# Mutating a nanobody against ribosomal protein L18e

The target is L18e, a protein of the 50S ribosomal subunit, from a Candidatus Bathyarchaeota archaeon. The site combines helical surfaces with the loop and strand at the end of the chain. The binder is a 126-residue nanobody.

Target sequence: MSRSPELRSRAARKVLLAVEESAKHSRFWKSVEEILSKSRSRRAEVNIGKIARLTKPGDKIVVPGKVLGGGSIKHAVTVAALSFSSTALNKLRAAGCNVMQIDEFAKVEPKGSGVKIIV

Starting nanobody: QVQLQESGGGLVQAGGSLRLSCAASERSSSIKVMGWFRQGPGKEREFAAAILLGYGITYYADSVKGRFTISRDNDKNTVYLQMNSLKPDDTAVYYCAAGEILAGPDGIRPSGFDYWGQGTQVTVSS

Predicted structure:
């Protein structure tokens, strides 16, 4: 599950650079950028159960950190994060969720319209 | 259960200042954002300002940006709203709110907040 700190830091830096470009033209991405910048040593860790409680079918969310496999989800959402545990990936895909990295999501939703941030 | 208590409202002349306070009865790890909404006569409750408690990041409605400043004292579970250069259009009941989700670019909406104060009246005379 957990990767070395160097790999996670490099991946987060790559995502932060991509998000910085989107933040020039989007209040949503500016918010994500600020959280990622301020949380470099204390990334958010969000369990599937929290995502399920805070979302409805069809919602799009960004977790500026890691999604963990605790809990369950029975409805489909789009989830973008820095990383996912293997358990989280399995549960999200089983529920029909669309799963991607934050930098990938920024290309698909450059304004972040309607997107929630969960930390 | 978390309870929110506002204070600091009142009557002030246009151009004046007020400072609102909102104290939470206890710290809750599920509360990630606190902020202020306002409801003017005949209007819907609208976003004014919010702060992401863990990181100190602040958000403002366009109508108040530059005039209002939100701040926090996490040790006291309290947020403050400094309101400067007040206008008659700022007249409203101001509600403190707390919740788990920061809303996206569609705005920070009342539906995203789980706890609400009873409100404090701010009246700005011309």
């Amino acid at each position: 599950m957990s990767r070395s700190p160097e790999l996670r830091s490099r991946a987060a830096r790559k995502v932060l650079l991509a998000v910085e470009e989107s933040a020039k033209h989007s209040r949503f991405w500016k918010s994500v950028e600020e959280i990622l910048s301020k949380s470099r040593s204390r990334r958010a860790e969000v369990n599937i159960g929290k995502i399920a409680r805070l979302t409805k079918p069809g919602d799009k969310i960004v977790v500026p950190g890691k999604v963990l496999g605790g809990g369950s989800i029975k409805h489909a959402v789009t989830v973008a994060a820095l990383s996912f545990s293997s358990t989280a990936l399995n549960k999200l895909r089983a529920a029909g969720c669309n799963v991607m990295q934050i930098d990938e999501f920024a290309k698909v939703e450059p304004k972040g319209s309607g997107v929630k941030i969960i930390v | 259960q978390v309870q929110l208590q506002e204070s600091g409202g009142g009557l002030v002349q246009a151009g004046g200042s007020l400072r609102l306070s909102c104290a939470a009865s206890e710290r809750s790890s599920s509360i990630k954002v606190m902020g202020w909404f306002r409801q003017g006569p005949g209007k819907e409750r609208e976003f004014a300002a919010a702060i992401l408690l863990g990181y100190g990041i602040t958000y403002y409605a366009d109508s108040v940006k530059g005039r209002f400043t939100i701040s926090r004292d996490n040790d006291k579970n309290t947020v403050y709203l400094q309101m400067n250069s007040l206008k008659p259009d700022d007249t409203a009941v101001y509600y403190c709110a707390a919740g788990e989700i920061l809303a996206g670019p569609d705005g920070i909406r009342p539906s995203g907040f789980d706890y609400w104060g009873q409100g404090t009246q701010v009246t700005v005379s011309s």

Residues are numbered sequentially along each chain, without an antibody numbering scheme. All structures and binding effects here are computed, not measured. Each mutant is built on and compared with the working design, the best one so far. Mutations always refer to the nanobody.

## 1. L52I

The L52I form is predicted to bind far worse than the working design. L52, in CDR2, packs against target I35, but the mutant has no reliable pose. Isoleucine is equally hydrophobic yet branches nearer the backbone, so shape may matter here.

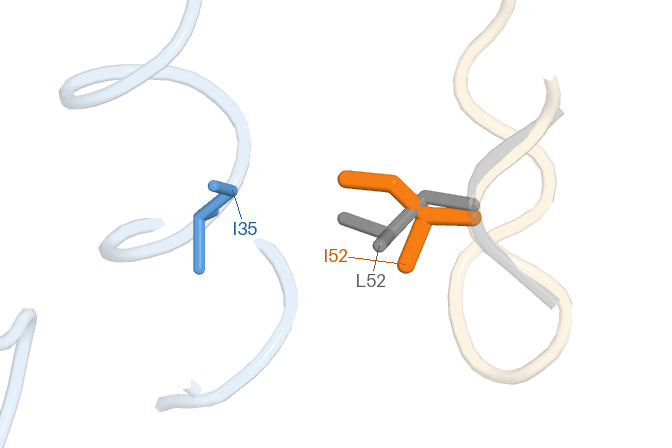
L52I beside target I35, with the old side chain gray, the new one orange and target residues blue. Throughout, dashed lines are the polar contacts of just the one model drawn; the text follows the consensus of the predictions, so the two can differ.

## 2. E100P/I101L/P105F

After E100P/I101L/P105F, the binder is expected to bind much more loosely. In the original CDR3, E100 forms a salt bridge with target R53, I101 packs on target L54 and K116, and P105 rests on target F28 and S113. Proline cannot supply that salt bridge, but with three mutations and no dependable pose, the cause remains open.

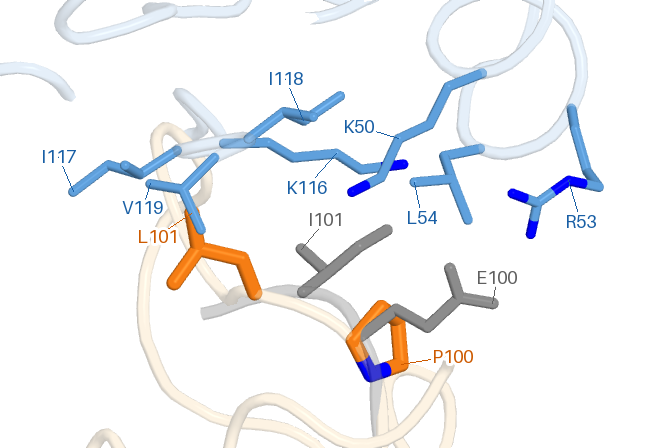
E100P and I101L, laid onto the earlier pose, near target R53, L54 and K116.

## 3. Y55F/P105N

It would seem that Y55F/P105N leaves predicted affinity lower. Y55, in CDR2, packs on target I35 and S39. The mutant loses its hydroxyl along with the ring of binder P105, and cannot be placed with confidence. Either loss could be responsible.

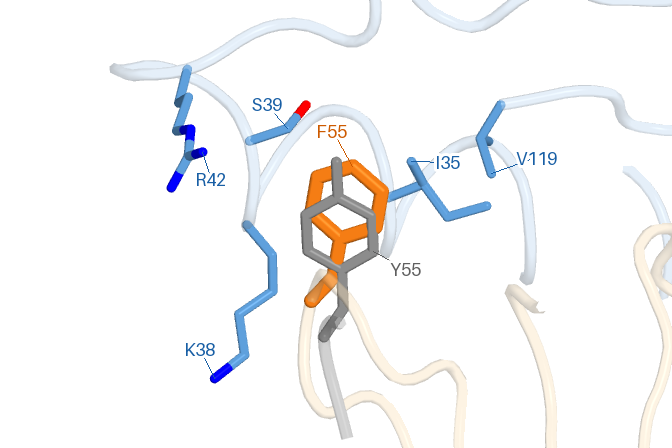
Y55F near target I35, S39 and R42.

## 4. Y55N

Y55N is modeled next, and it appears to impair binding severely. No trustworthy pose emerges. Small, polar asparagine probably cannot replace the aromatic ring's packing against target I35 and S39.

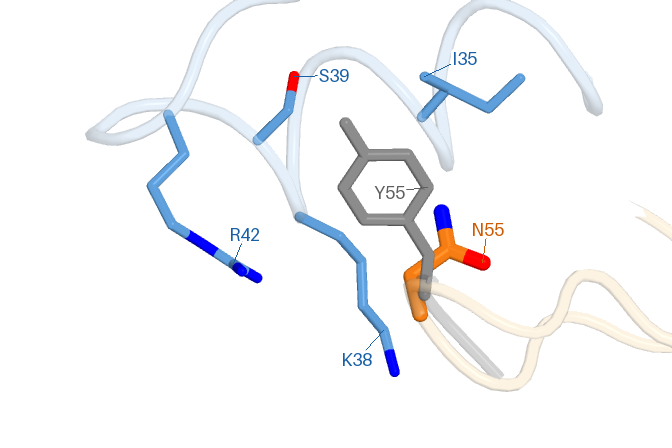
Y55N, laid onto the earlier pose, near target I35 and S39.

## 5. G54S/A103V/G104I

The G54S/A103V/G104I form is predicted to outperform the working design. In CDR3, A103 and G104 only graze the target, whereas V103 packs on target G114 and K116, and I104 on target F28 and S31. Binder Y59 also gains a hydrogen bond to target S31.

In CDR2, G54 brushes target R42, and S54 makes no lasting contact. The added hydrophobic packing is a plausible explanation, though no mutation is tested alone. All three are carried forward.

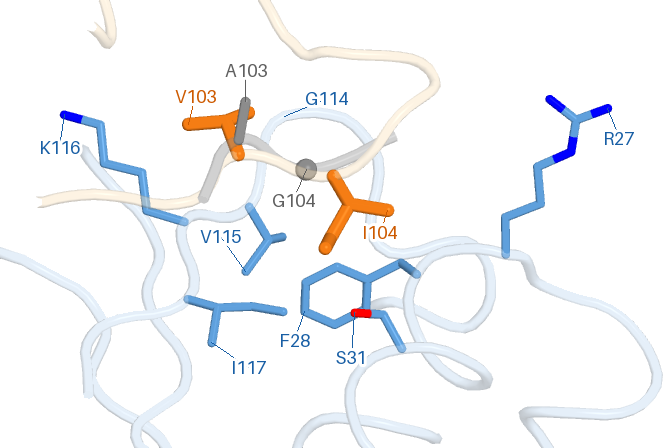
A103V and G104I among target F28, S31, G114 and K116.

## 6. S30N/P105N

After S30N/P105N, the binder is predicted to bind tighter. Neither S30, in CDR1, nor P105 holds a steady contact in the working design. N30 just reaches target R53, while N105 hydrogen-bonds to the backbone of target G114, something proline has no donor for. The backbone of binder S54 also gains a hydrogen bond to target R42.

Both mutations are kept. P105N also appears in the lower-ranked mutant 3, so its partner mutation or the surrounding sequence presumably matters.

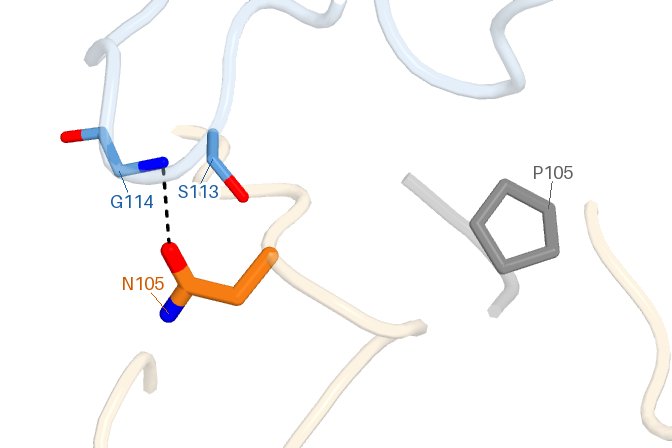
P105N beside target S113 and G114, with the old binder laid onto the new pose.

## 7. L102Q

It would seem that L102Q leaves predicted affinity far lower. L102, in CDR3, packs on target I117 and pairs with it backbone to backbone, while Q102 hardly touches it. The hydrogen bonds from binder S54 and N105 disappear, and binder K65 approaches the like-charged target R27.

New contacts, from binder N105 to target F28 and binder D106 to target G114, do not compensate. Leucine's hydrophobic packing probably holds the backbone pairing in place.

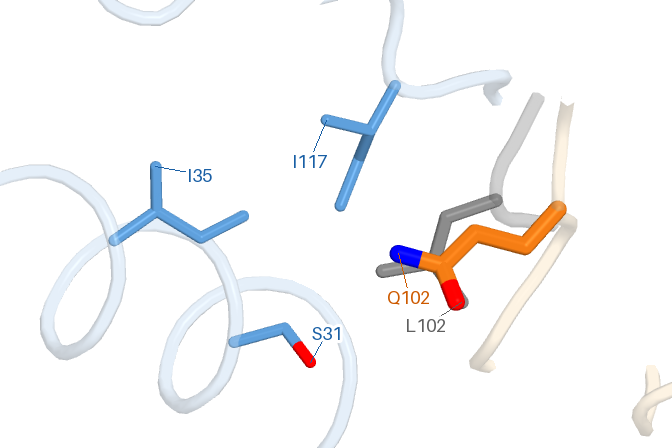
L102Q near target S31, I35 and I117.

## 8. K32Y/I104Y

Modeling K32Y/I104Y suggests that it greatly impairs binding. Y32, in CDR1, keeps the packing on target V119 and removes a positive charge near target K50. Y104 packs on target R27 and F28, as I104 now does. These contacts do not explain the loss, although either ring may fit poorly.

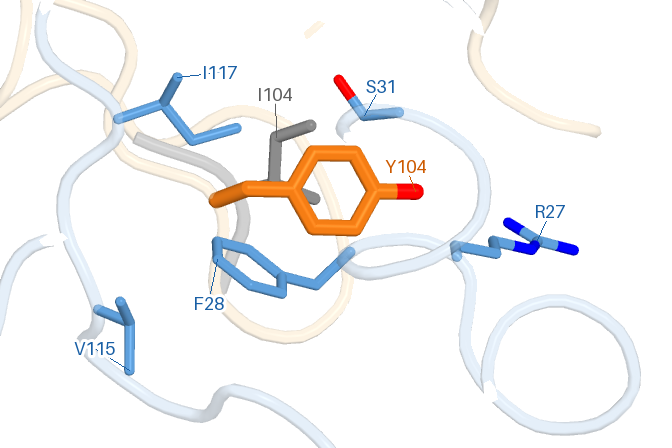
I104Y near target R27, F28 and S31.

## 9. K32Q

The K32Q form is predicted to perform on a par with the working design. Glutamine preserves the packing on target V119 without placing a like charge near target K50, and binder N30 gains a hydrogen bond to target R53. That apparent repulsion therefore seems to cost little. K32 stays.

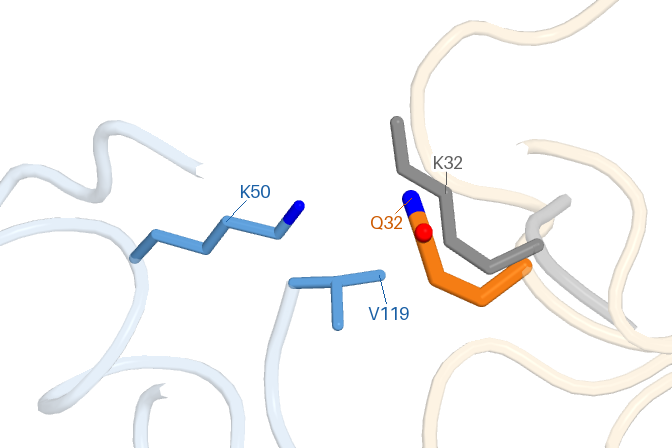
K32Q beside target K50 and V119.

## 10. Y55S

After Y55S, the binder is expected to bind far more loosely. Y55 now packs on target I35, S39 and R42 and hydrogen-bonds to the backbone of R42. The mutant's placement is uncertain. Serine retains a hydroxyl, but presumably lacks the reach and surface to do the same work.

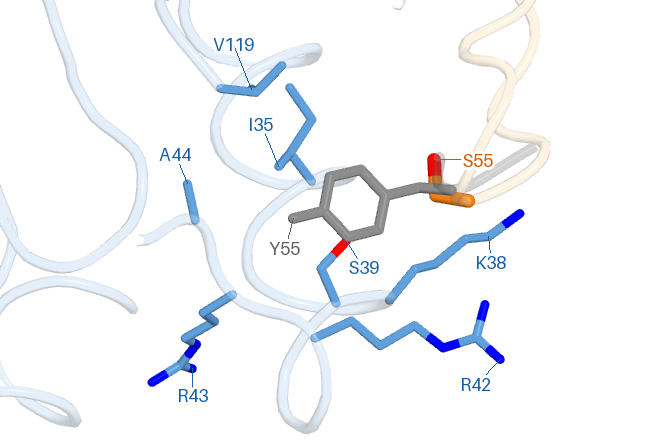
Y55S near target I35, S39 and R42.

## 11. L52V/Y59F

It would seem that L52V/Y59F lowers predicted affinity sharply. No convincing pose is found. Valine shortens the side chain that meets target I35 and branches early, as isoleucine does in mutant 1. Phenylalanine lacks the hydroxyl with which Y59 can bond to target S31. The two effects cannot be separated.

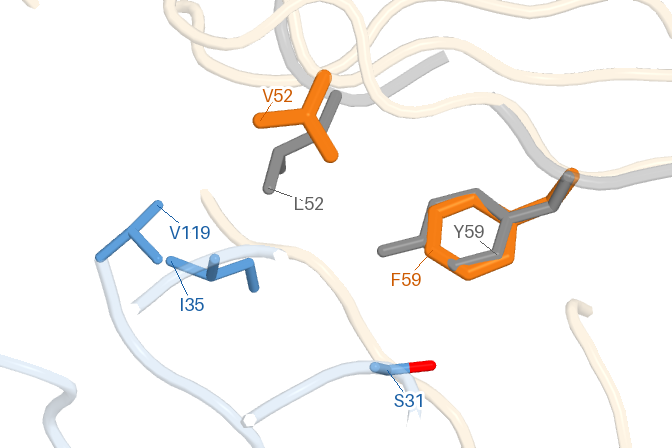
L52V and Y59F near target S31 and I35.

## 12. N105S

The mutation modeled here is N105S, and it appears to impair binding. Serine keeps the hydrogen bond to the backbone of target G114 and adds packing on target S113 and G114. The contacts thus leave the decline unexplained: more contact need not mean a better design.

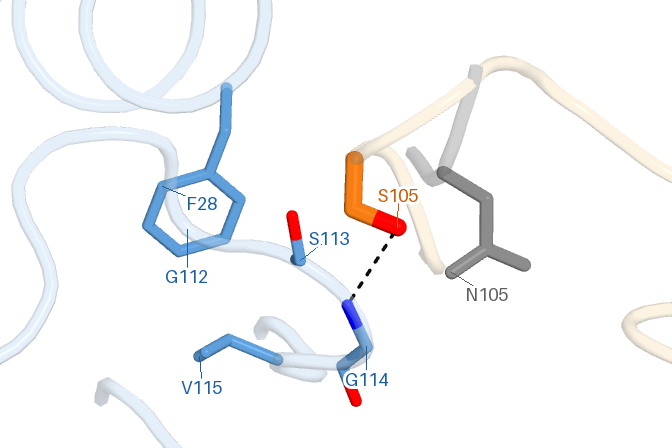
N105S beside target S113 and G114.

## 13. K32W/Y55Q

The K32W/Y55Q form is predicted to bind far worse than the working design, and its pose is unresolved. Tryptophan adds bulk where K32 meets target V119, and glutamine removes the ring that covers target I35. The result fits the other replacements of binder Y55, but W32 may contribute.

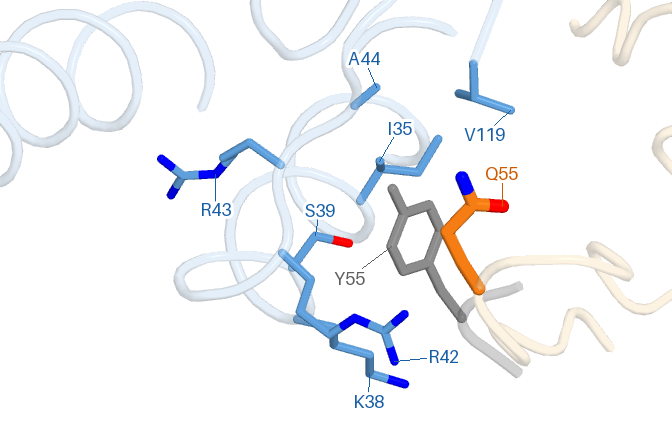
Y55Q near target I35, S39 and R42.

## 14. S54R/G107R

After S54R/G107R, the binder is predicted to bind more loosely. R54 keeps its backbone hydrogen bond to target R42 and adds packing and a further bond, but brings two positive charges together. In CDR3, G107 grazes target R27, while R107 has no stable contact. Repulsion from this basic surface is a possible cause at either position.

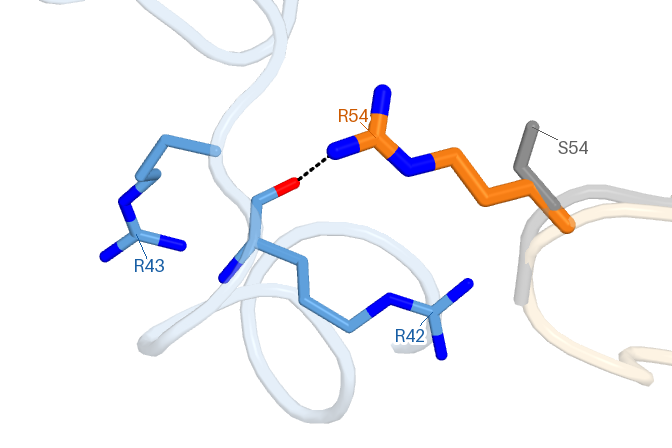
S54R beside target R42 and R43.

## 15. G107E

It would seem that G107E leaves predicted affinity higher. E107 makes no persistent contact itself, but binder V103 gains packing on target G114, and the backbone of binder D106 hydrogen-bonds to target R27. Glutamate may steady the loop or complement the nearby positive charge, which would also fit the result with arginine. The mutation is kept.

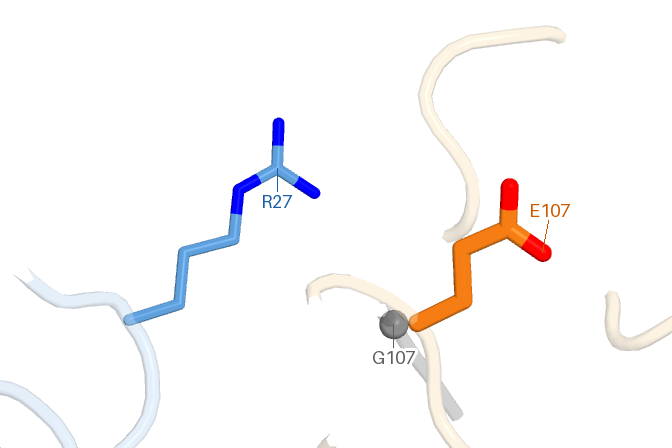
G107E near target R27.

## 16. I57E

I57E is modeled in this case, and it appears to weaken binding greatly. I57, in CDR2, packs on target E34, I35 and K38, and the mutant has no credible pose. Glutamate might pair with K38, but probably sacrifices hydrophobic packing and repels E34.

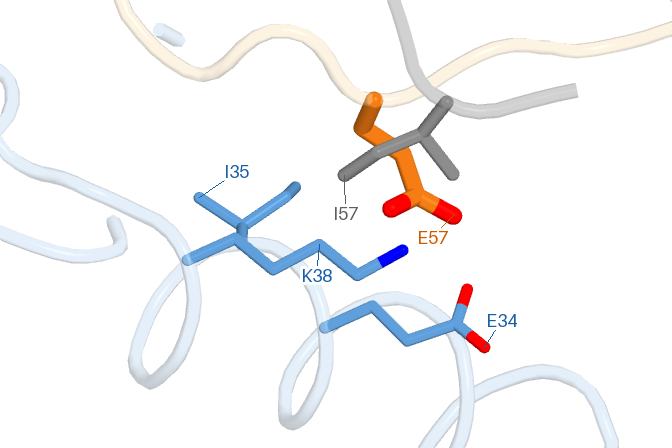
I57E near target E34, I35 and K38.

## The final design

Mutant 15 is the best overall. It carries S30N/G54S/A103V/G104I/P105N/G107E and is predicted to bind far better than the starting nanobody, with a confidently modeled interface.

Final nanobody: QVQLQESGGGLVQAGGSLRLSCAASERSSNIKVMGWFRQGPGKEREFAAAILLSYGITYYADSVKGRFTISRDNDKNTVYLQMNSLKPDDTAVYYCAAGEILVINDEIRPSGFDYWGQGTQVTVSS

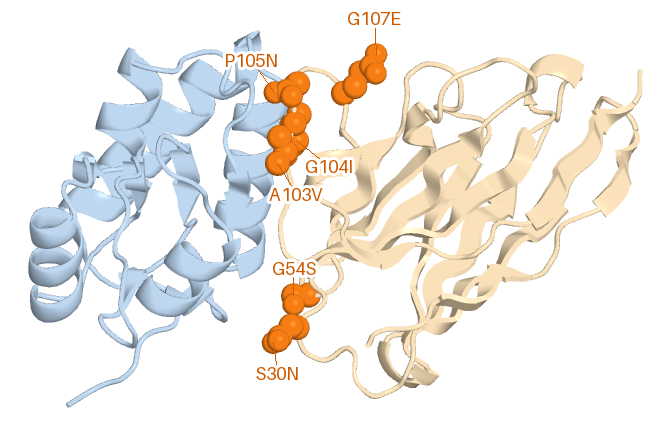
The final complex, with the target pale blue, the binder pale orange and side chains that differ from the start as orange spheres.

## What this target wants from a binder

The predictions favor hydrophobic cover around target I35, supplied by binder L52, Y55 and I57. Leucine is preferred even to isoleucine at 52, and tyrosine at 55 offers both a ring and a hydrogen bond to the backbone of target R42.

In CDR3, they favor leucine at 102, pairing with target I117, flanked by aliphatic I101, V103 and I104, although these neighbors are never varied alone. Asparagine is preferred to serine at 105, against target G114, and glutamate to glycine at 107.

The final model also retains salt bridges from binder D62 to target R27 and binder E100 to target R53, and a hydrogen bond from binder Y59 to target S31. Their individual worth is untested. Binder position 32 accepts lysine or glutamine.

The predictions argue against small polar residues at binder position 55, glutamate at 57 and glutamine at 102. More tentatively, they discourage added aromatic bulk at 32 or 104 and added arginines facing this already basic surface.